# Shaping a nanobody against an Mrr domain protein

The site on this type IV restriction endonuclease Mrr domain-containing protein posed a problem of mixed chemistry. Its helices, strands and loops placed aspartates beside valines and isoleucines. Covering nonpolar side chains releases water favorably, whereas burying a carboxylate is costly unless a polar partner replaces the lost water.

Target sequence: MSTSPTQLTLKALRKQGYRAAVVEKWNHHVKIRQDLFGIIDVLAVGNGETVAVQCTTYSNVSSRVNKIADSDAIDDIRDAGWKVLVHGWRKPKHRWECREVDVS

Starting nanobody: QGQLVESGGGLVQPGGSLRLSCADAGDFFHVYSYAWYRQAPGKERELVARISSKDRTEYADFVKGRFTISRDNAKSTLYLQMNSLKPEDTAMYYCARIRGFSIGGGAAYWGQGTRVTVSA

A model of the two together, with the target as the first chain:
């Protein structure tokens, strides 16, 4: 079984001491995946902050950064003081690597 | 990691104008929100104006329509057009990348500042 970017982020955040949960879901009525507020796959709290993460592959990071910047929700999320990250995962050899971009 | 560099400060007479610039060498300028702050000697740093990634703007009350914040995403540059300058506007002016318009949003990092002096 392959490990998803979402599960990799979840594990990484928990190692950093966050309480983290997957907040994207499959909507079986319309056959689409629904991110929280259209842009968040994982939500975490801890270390004095709220952290929202869009999880993707390494090559898609810039595309997801632009998606977040164009979102109708981003101003409200930022005004609430949330930290907003993009995690791009790849496994070029035997180890997972993450490109993290802070888009808060 | 971005680096913010302000320019355009100087000495100007009351009623004059200056245009401040702030270049961000980092990636993804178009994605972020930015602000201008100022600090007069012996005073706390205070917000002057801020602009979101979607061009929403807010100004401190003391601005009273005299200043305009803007951005040019193609040049990765933030601007502050300052008109009708008063001696009270004398300060170091800083640009900052901010995380939003909330009080808790704060600045992620700051430039080194550019000095503005308004005197006869």
């Amino acid at each position: 079984m392959s490990t998803s970017p979402t599960q990799l982020t979840l594990k990484a955040l928990r190692k950093q001491g966050y309480r983290a949960a997957v907040v994207e879901k499959w909507n079986h009525h319309v056959k689409i995946r629904q991110d929280l507020f259209g842009i968040i796959d994982v939500l975490a709290v801890g270390n004095g902050e709220t952290v929202a993460v869009q999880c993707t592959t390494y090559s898609n990071v810039s595309s997801r950064v632009n998606k977040i910047a164009d979102s109708d929700a981003i101003d409200d999320i930022r005004d609430a003081g949330w930290k907003v990250l993009v995690h791009g995962w790849r496994k070029p050899k035997h180890r997972w690597e993450c490109r993290e971009v802070d888009v808060s | 990691q971005g680096q913010l560099v302000e320019s355009g400060g100087g000495l100007v007479q009351p009623g004059g104008s200056l245009r401040l610039s702030c270049a961000d060498a980092g990636d993804f300028f178009h994605v972020y929100s930015y602000a201008w702050y100022r600090q007069a000697p012996g005073k706390e740093r205070e917000l002057v104006a801020r602009i979101s990634s979607k061009d929403r703007t807010e100004y401190a009350d003391f601005v009273k329509g005299r200043f305009t914040i803007s951005r040019d995403n193609a040049k990765s540059t933030l601007y502050l057009q300052m008109n009708s300058l008063k001696p009270e506007d004398t300060a170091m002016y800083y640009c900052a990348r901010i995380r939003g318009f909330s009080i808790g949003g704060g600045a992620a990092y700051w430039g080194q500042g550019t000095r503005v002096t308004v005197s006869a």

All structures and outcomes described here were predicted by computation, and none was measured in an experiment. Residues are numbered sequentially along each chain, without an antibody numbering scheme. Every change was made to the binder, beginning from the best design so far, called the template.

## 1. p.Arg99His

The change p.Arg99His, in CDR3, was predicted to leave binding about the same. Histidine rested against target Ser104 as arginine had, suggesting that this contact did not need a long cation. CDR2 gained contacts with target Ile74 and Asp75, while binder Tyr32 stopped packing against target Asp102. The starting design remained the template.

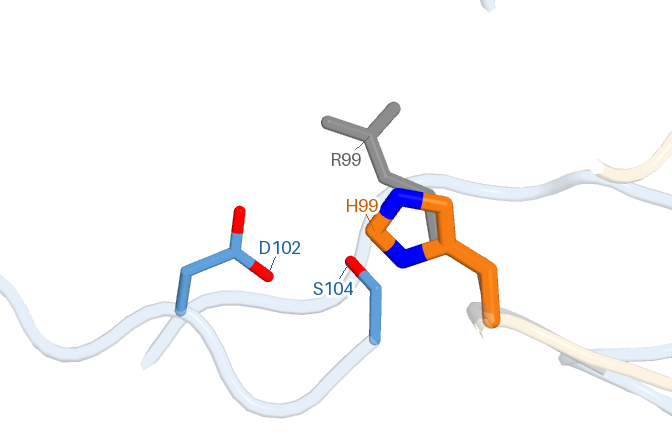
The change p.Arg99His near target Asp102 and Ser104, with the old side chain gray, the new one orange and target residues blue. Here and below, any dashes link polar atoms that lie close in one sampled model; the description keeps to bonds found in a majority of the models.

## 2. p.Lys54Asn

In CDR2, p.Lys54Asn was expected to hurt binding. Lysine had hydrogen-bonded to the backbone of target Ser71, and the variant could not be placed reliably. A shorter, neutral side chain probably suited this acidic loop less well.

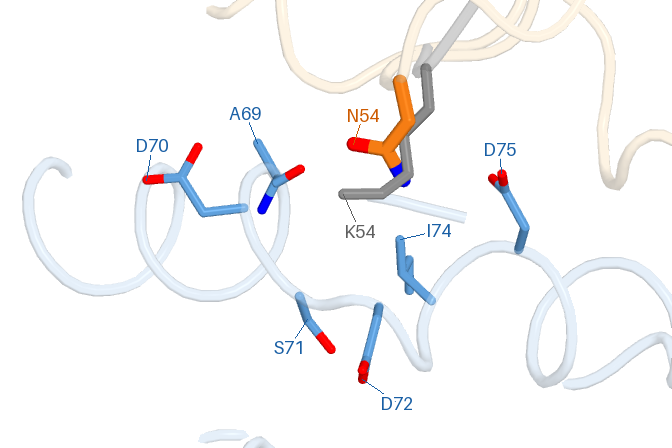
The change p.Lys54Asn beside target Asp70, Ser71 and Asp72.

## 3. p.Arg99His and p.Gly100Ile

Combining p.Arg99His with p.Gly100Ile was computed to be strongly unfavorable. Binder Gly100 had only grazed target Arg78 and Asp79, and no dependable complex emerged for the variant. Because the histidine alone had been neutral, suspicion fell on isoleucine, whose branched side chain may have crowded the interface or restricted CDR3.

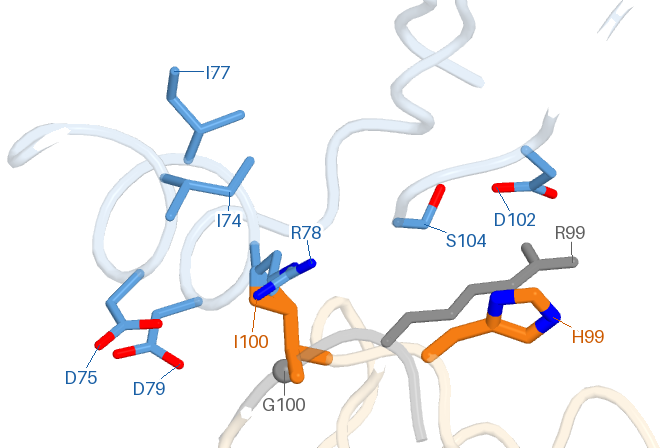
The changes p.Arg99His and p.Gly100Ile with target Arg78, Asp79 and Ser104.

## 4. p.Phe28Pro

The CDR1 change p.Phe28Pro was predicted to diminish binding. Phenylalanine had covered target Ser62, Val65 and Val101, whereas proline made no lasting contact. Binder Tyr32 also lost its packing, and CDR2 contacts shifted. Proline likely left this largely nonpolar patch uncovered and may have bent the loop.

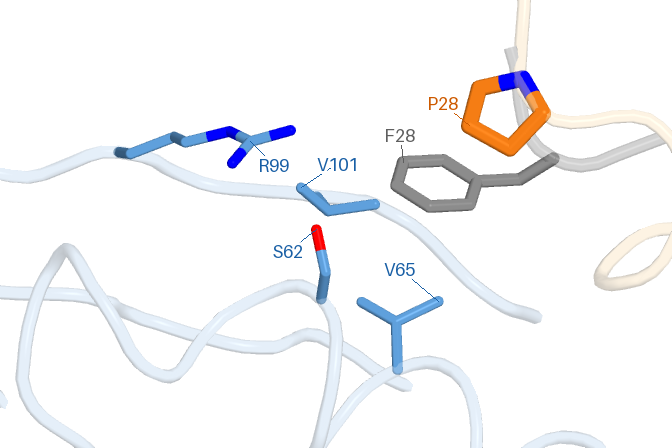
The change p.Phe28Pro near target Ser62, Val65 and Val101.

## 5. p.Tyr32Leu and p.Arg99Ser

Together, p.Tyr32Leu and p.Arg99Ser were expected to hurt binding severely. In CDR1, tyrosine had hydrogen-bonded to the backbone of target Asp102 and lain against target Asp102 and Val103, while the arginine had touched target Ser104. Leucine's side chain cannot form that bond, but the variant's placement was uncertain and neither change was isolated.

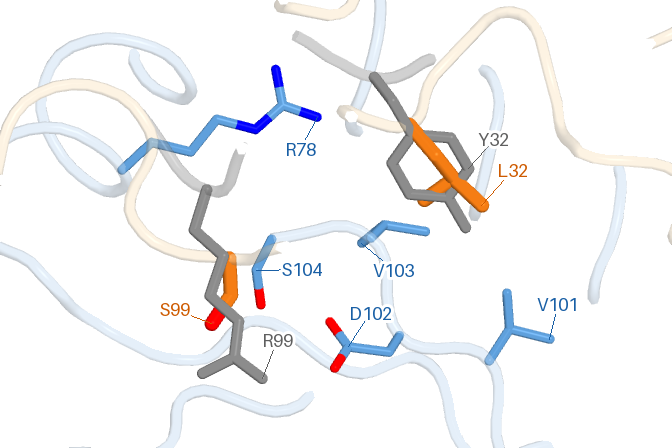
The changes p.Tyr32Leu and p.Arg99Ser beside target Asp102, Val103 and Ser104.

## 6. p.His30Ser and p.Arg56Phe

The pair p.His30Ser and p.Arg56Phe was computed to be unfavorable. The CDR1 histidine had hydrogen-bonded to target Asn66, and the CDR2 arginine had formed a salt bridge with target Asp79. Neither replacement held a contact. A new salt bridge from binder Asp27 to the target's own Arg99 apparently did not compensate.

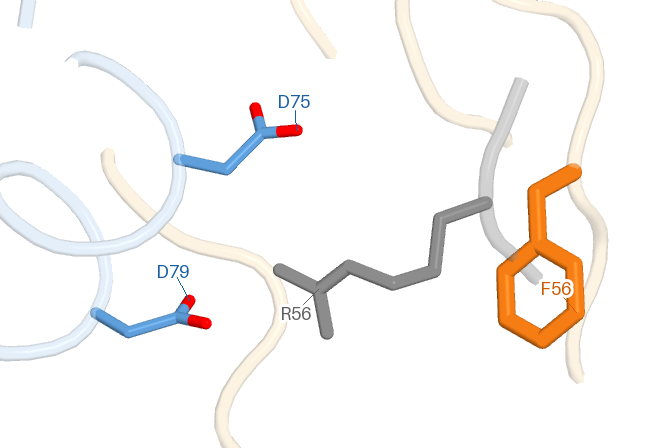
The change p.Arg56Phe near target Asp75 and Asp79.

## 7. p.Arg99Gln and p.Gly100Thr

Introducing p.Arg99Gln with p.Gly100Thr was predicted to diminish binding. The original residues had lain by target Ser104, Arg78 and Asp79, but the new contacts could not be determined. Glycine had again given way to a branched residue, consistent with a need for space or flexibility, although glutamine may have contributed.

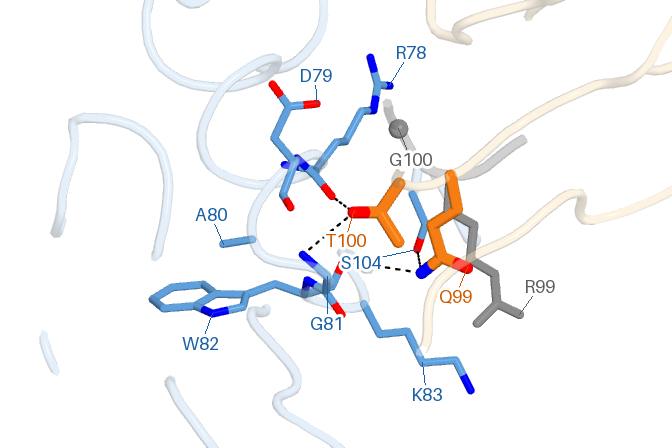
The changes p.Arg99Gln and p.Gly100Thr with target Arg78, Asp79 and Ser104.

## 8. p.Arg56Leu and p.Gly100Asp

The changes p.Arg56Leu and p.Gly100Asp were expected to hurt binding. The variant had no trustworthy docked structure. It removed a cation that had paired with target Asp79 and added an anion near that same residue, so either change could have spoiled the charge match.

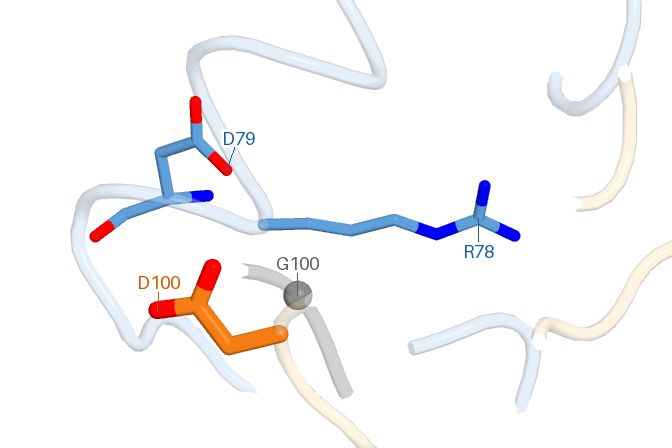
The change p.Gly100Asp beside target Arg78 and Asp79.

## 9. p.Ser52Arg and p.Gly105Ile

Pairing p.Ser52Arg with p.Gly105Ile was predicted to boost binding, and both entered the template. The CDR2 serine had scarcely reached target Asp75. Arginine lay against it, hydrogen-bonded to its backbone and formed salt bridges with both target Asp75 and Asp79. These acids sat about one helical turn apart, a spacing that a broad guanidinium group can span.

Nearby, binder Ser53 switched its hydrogen bonding from target Arg78 to Asp75, and binder Lys54 released target Ser71. Binder Val31 also reached target Ile68. Position 105 in CDR3 had no stable contact before or after, making arginine the likelier contributor, though it was not tested alone.

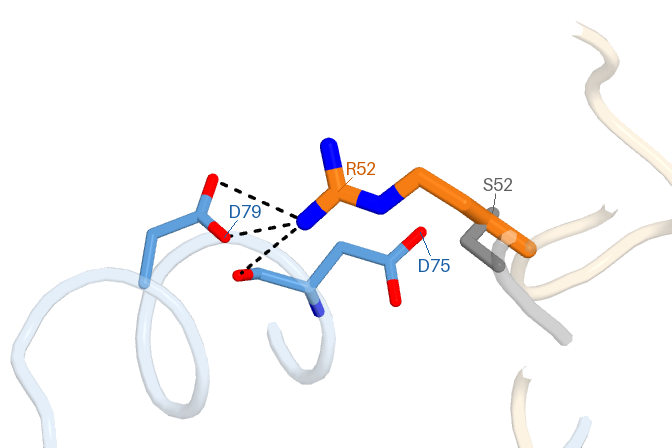
The change p.Ser52Arg with target Asp75 and Asp79.

## 10. p.Phe28Val and p.Tyr32Glu

The combination of p.Phe28Val and p.Tyr32Glu was computed to be highly unfavorable. The two rings had covered a surface including target Val65, Val101 and Val103, and without them no convincing complex was found. Valine offered less reach, and glutamate may have been repelled by target Asp102.

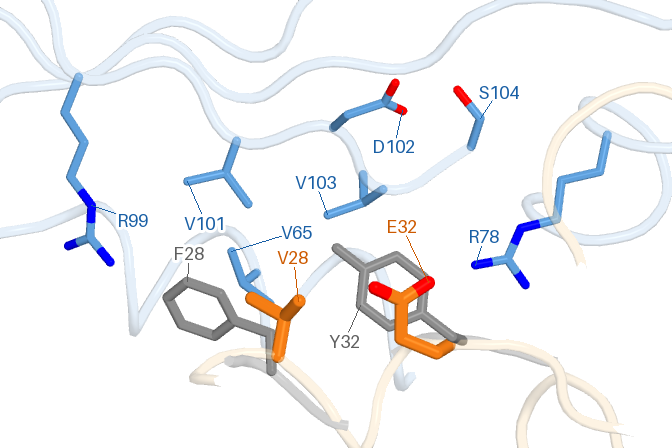
The changes p.Phe28Val and p.Tyr32Glu near target Val65, Val101, Asp102 and Val103.

## 11. p.His30Met and p.Lys54Arg

With p.His30Met and p.Lys54Arg, predicted binding was essentially unchanged, so neither was kept. Methionine lost the hydrogen bond to target Asn66 and only brushed that residue and Ala69. Lysine had by now formed a salt bridge with target Asp72 while leaning on Asp70, and arginine simply packed against both. Retaining positive charge may have cushioned these losses.

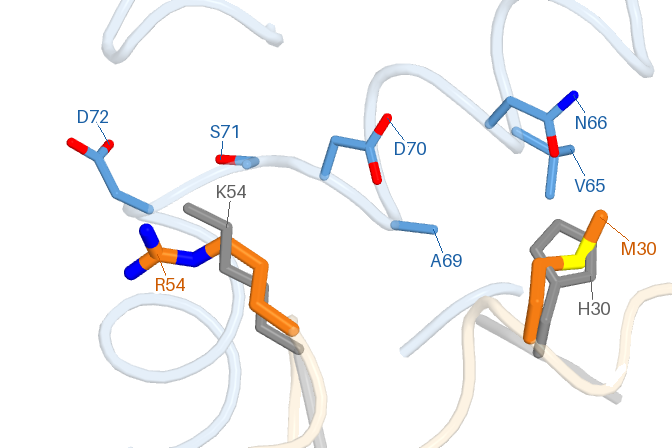
The changes p.His30Met and p.Lys54Arg with target Asn66, Ala69, Asp70 and Asp72.

## 12. p.Phe101Leu

In CDR3, p.Phe101Leu was expected to help binding and was carried forward. The template's phenylalanine had made only glancing contact with target Asp79. Leucine settled against that residue and hydrogen-bonded to it through the binder backbone. The smaller side chain plausibly let the main chain approach more closely.

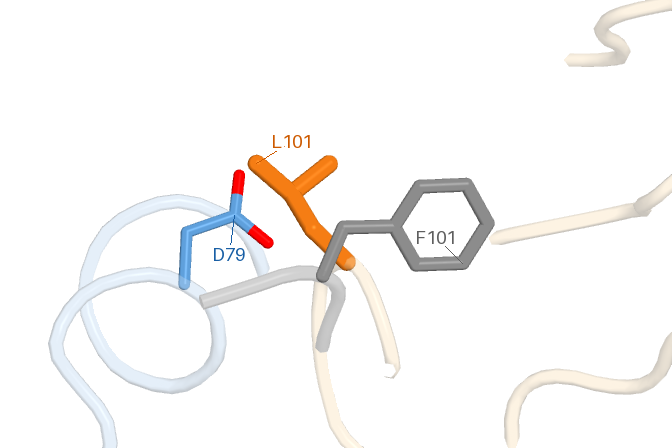
The change p.Phe101Leu beside target Asp79.

## 13. p.Tyr32His and p.Arg99Gln

Making p.Tyr32His alongside p.Arg99Gln was predicted to diminish binding. Histidine lost tyrosine's hydrogen bond to the backbone of target Asp102 and hardly met target Val103. Glutamine exchanged packing on target Ser104 for a hydrogen bond to Asp102, while binder Leu101 lost its backbone bond to target Asp79. The losses seemingly outweighed the gain.

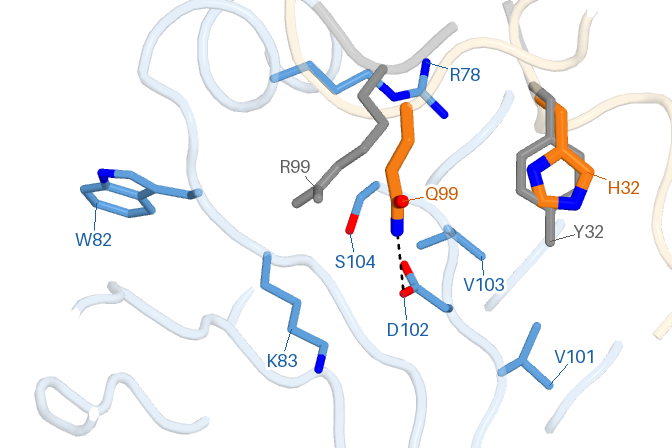
The changes p.Tyr32His and p.Arg99Gln near target Arg78, Asp102, Val103 and Ser104.

## 14. p.Arg52Tyr and p.Leu101Arg

The variant carrying p.Arg52Tyr and p.Leu101Arg was computed to be very unfavorable. Tyrosine gave up the salt bridges to target Asp75 and Asp79, and binder Ser53 returned to target Arg78. The new arginine kept the backbone bond to target Asp79 but neither packed nor formed a salt bridge. Net charge was preserved, which suggested that its placement mattered.

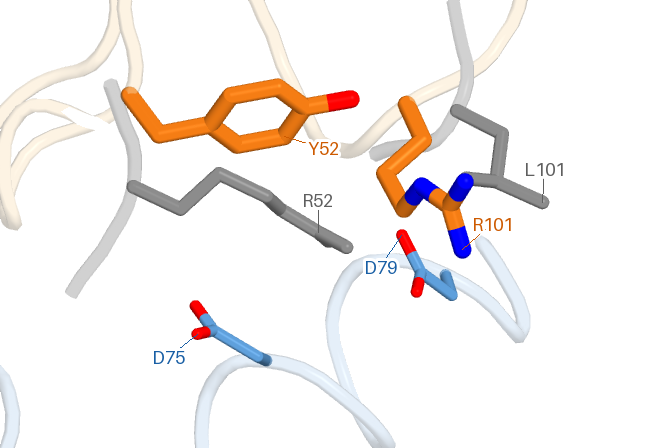
The changes p.Arg52Tyr and p.Leu101Arg with target Asp75 and Asp79.

## 15. p.Val31Asp and p.Tyr32Glu

The adjacent changes p.Val31Asp and p.Tyr32Glu were expected to hurt binding greatly. Valine had nestled among target Val65, Ile68, Ala69 and Val103, with tyrosine alongside at target Asp102 and Val103. No reliable arrangement was obtained, but burying carboxylates against nonpolar groups on an already acidic surface would probably be costly.

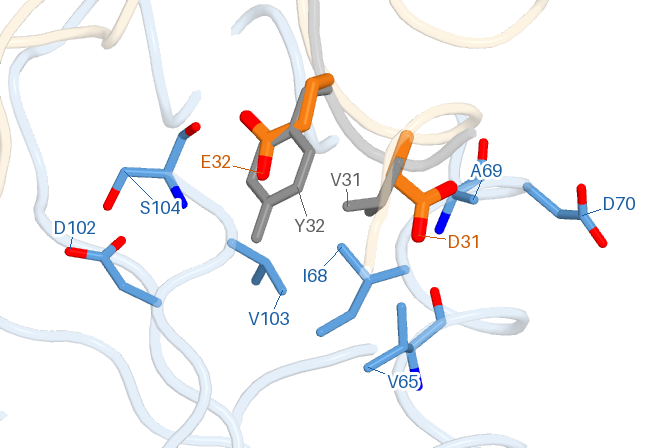
The changes p.Val31Asp and p.Tyr32Glu, laid onto the template's pose, near target Val65, Ile68, Asp102 and Val103.

## 16. p.Phe28Leu

On its own, p.Phe28Leu was predicted to diminish binding. The ring had spanned target Ser62, Val65, Arg99 and Val101, whereas leucine merely skimmed the two valines. Binder Val31 also lost its packing against target Val65 and Ile68. Hydrophobicity alone therefore seemed insufficient without the ring's breadth.

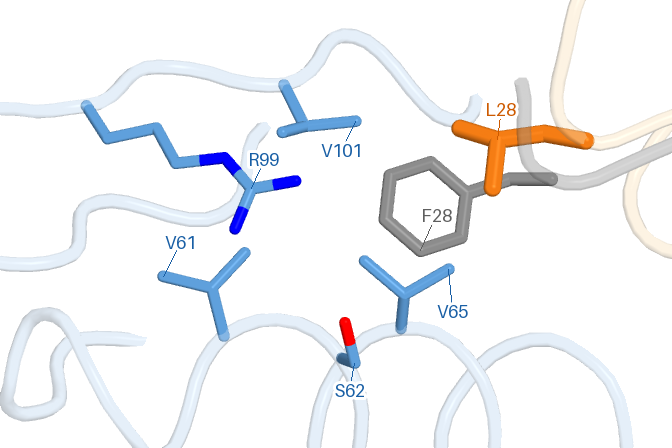
The change p.Phe28Leu beside target Ser62, Val65, Arg99 and Val101.

## 17. p.His30Arg and p.Ile103Thr

Together, p.His30Arg and p.Ile103Thr were computed to be favorable, and both joined the template. Arginine preserved the hydrogen bond to target Asn66 and added a salt bridge to target Asp70. Position 103 in CDR3 made no persistent contact with either side chain. The longer, charged residue offered the clearer explanation, although the effects were not separated.

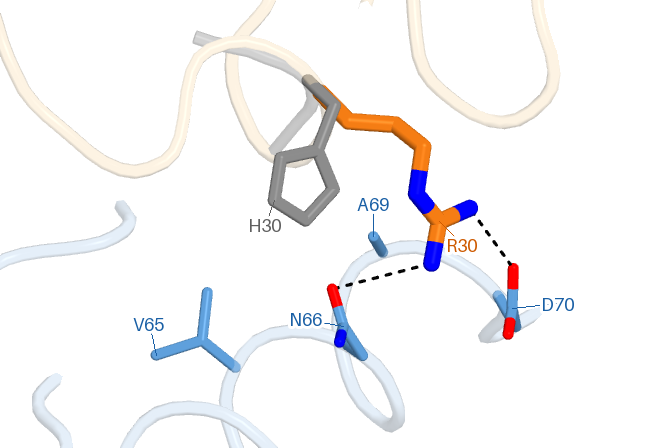
The change p.His30Arg near target Asn66 and Asp70.

## 18. p.Gly104Asp

The CDR3 change p.Gly104Asp was predicted to make little difference and was not retained. Neither residue engaged the target steadily, which may explain why an added acid was tolerated here.

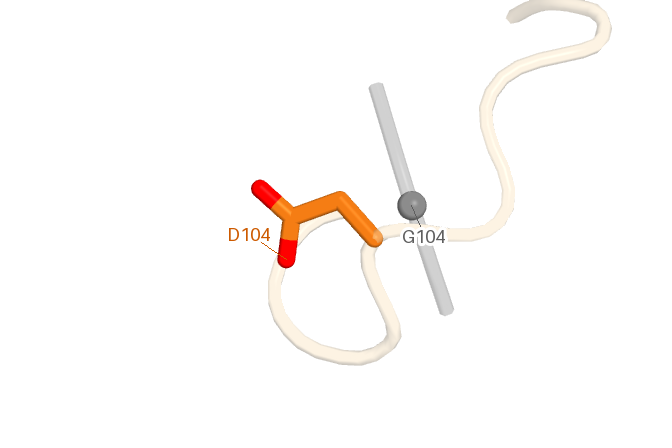
The change p.Gly104Asp, with no target residue close enough to be drawn.

## What the target wants from a binder

The best design was variant 17, carrying p.His30Arg, p.Ser52Arg, p.Phe101Leu, p.Ile103Thr and p.Gly105Ile. Together these were predicted to boost binding greatly over the start, and the interface was modelled with confidence.

Final nanobody: QGQLVESGGGLVQPGGSLRLSCADAGDFFRVYSYAWYRQAPGKERELVARIRSKDRTEYADFVKGRFTISRDNAKSTLYLQMNSLKPEDTAMYYCARIRGLSTGIGAAYWGQGTRVTVSA

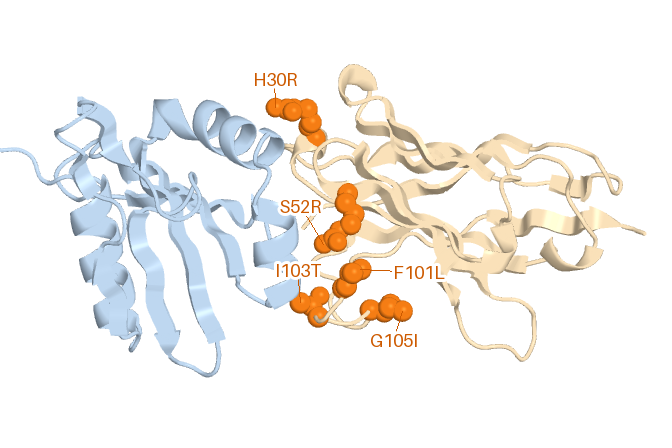
The whole final complex, with the target pale blue, the binder pale orange and side chains that differ from the start as orange spheres.

Over the target's nonpolar patch, the predictions favored a broad aromatic ring at binder position 28, a compact hydrophobic residue at 31 and a tyrosine at 32 that could both pack and hydrogen-bond. Around the acids they favored long cations: binder Arg30 at target Asp70, binder Lys54 at target Asp72, and binder Arg52 between target Asp75 and Asp79. Binder Arg56 also ended up paired with target Asp75.

In CDR3, they favored keeping Gly100 and placing leucine at 101, with its backbone bonded to target Asp79. They disfavored variants that shrank the CDR1 rings, stripped cations from CDR2, enlarged binder position 100 or put acids at binder positions 31 and 32.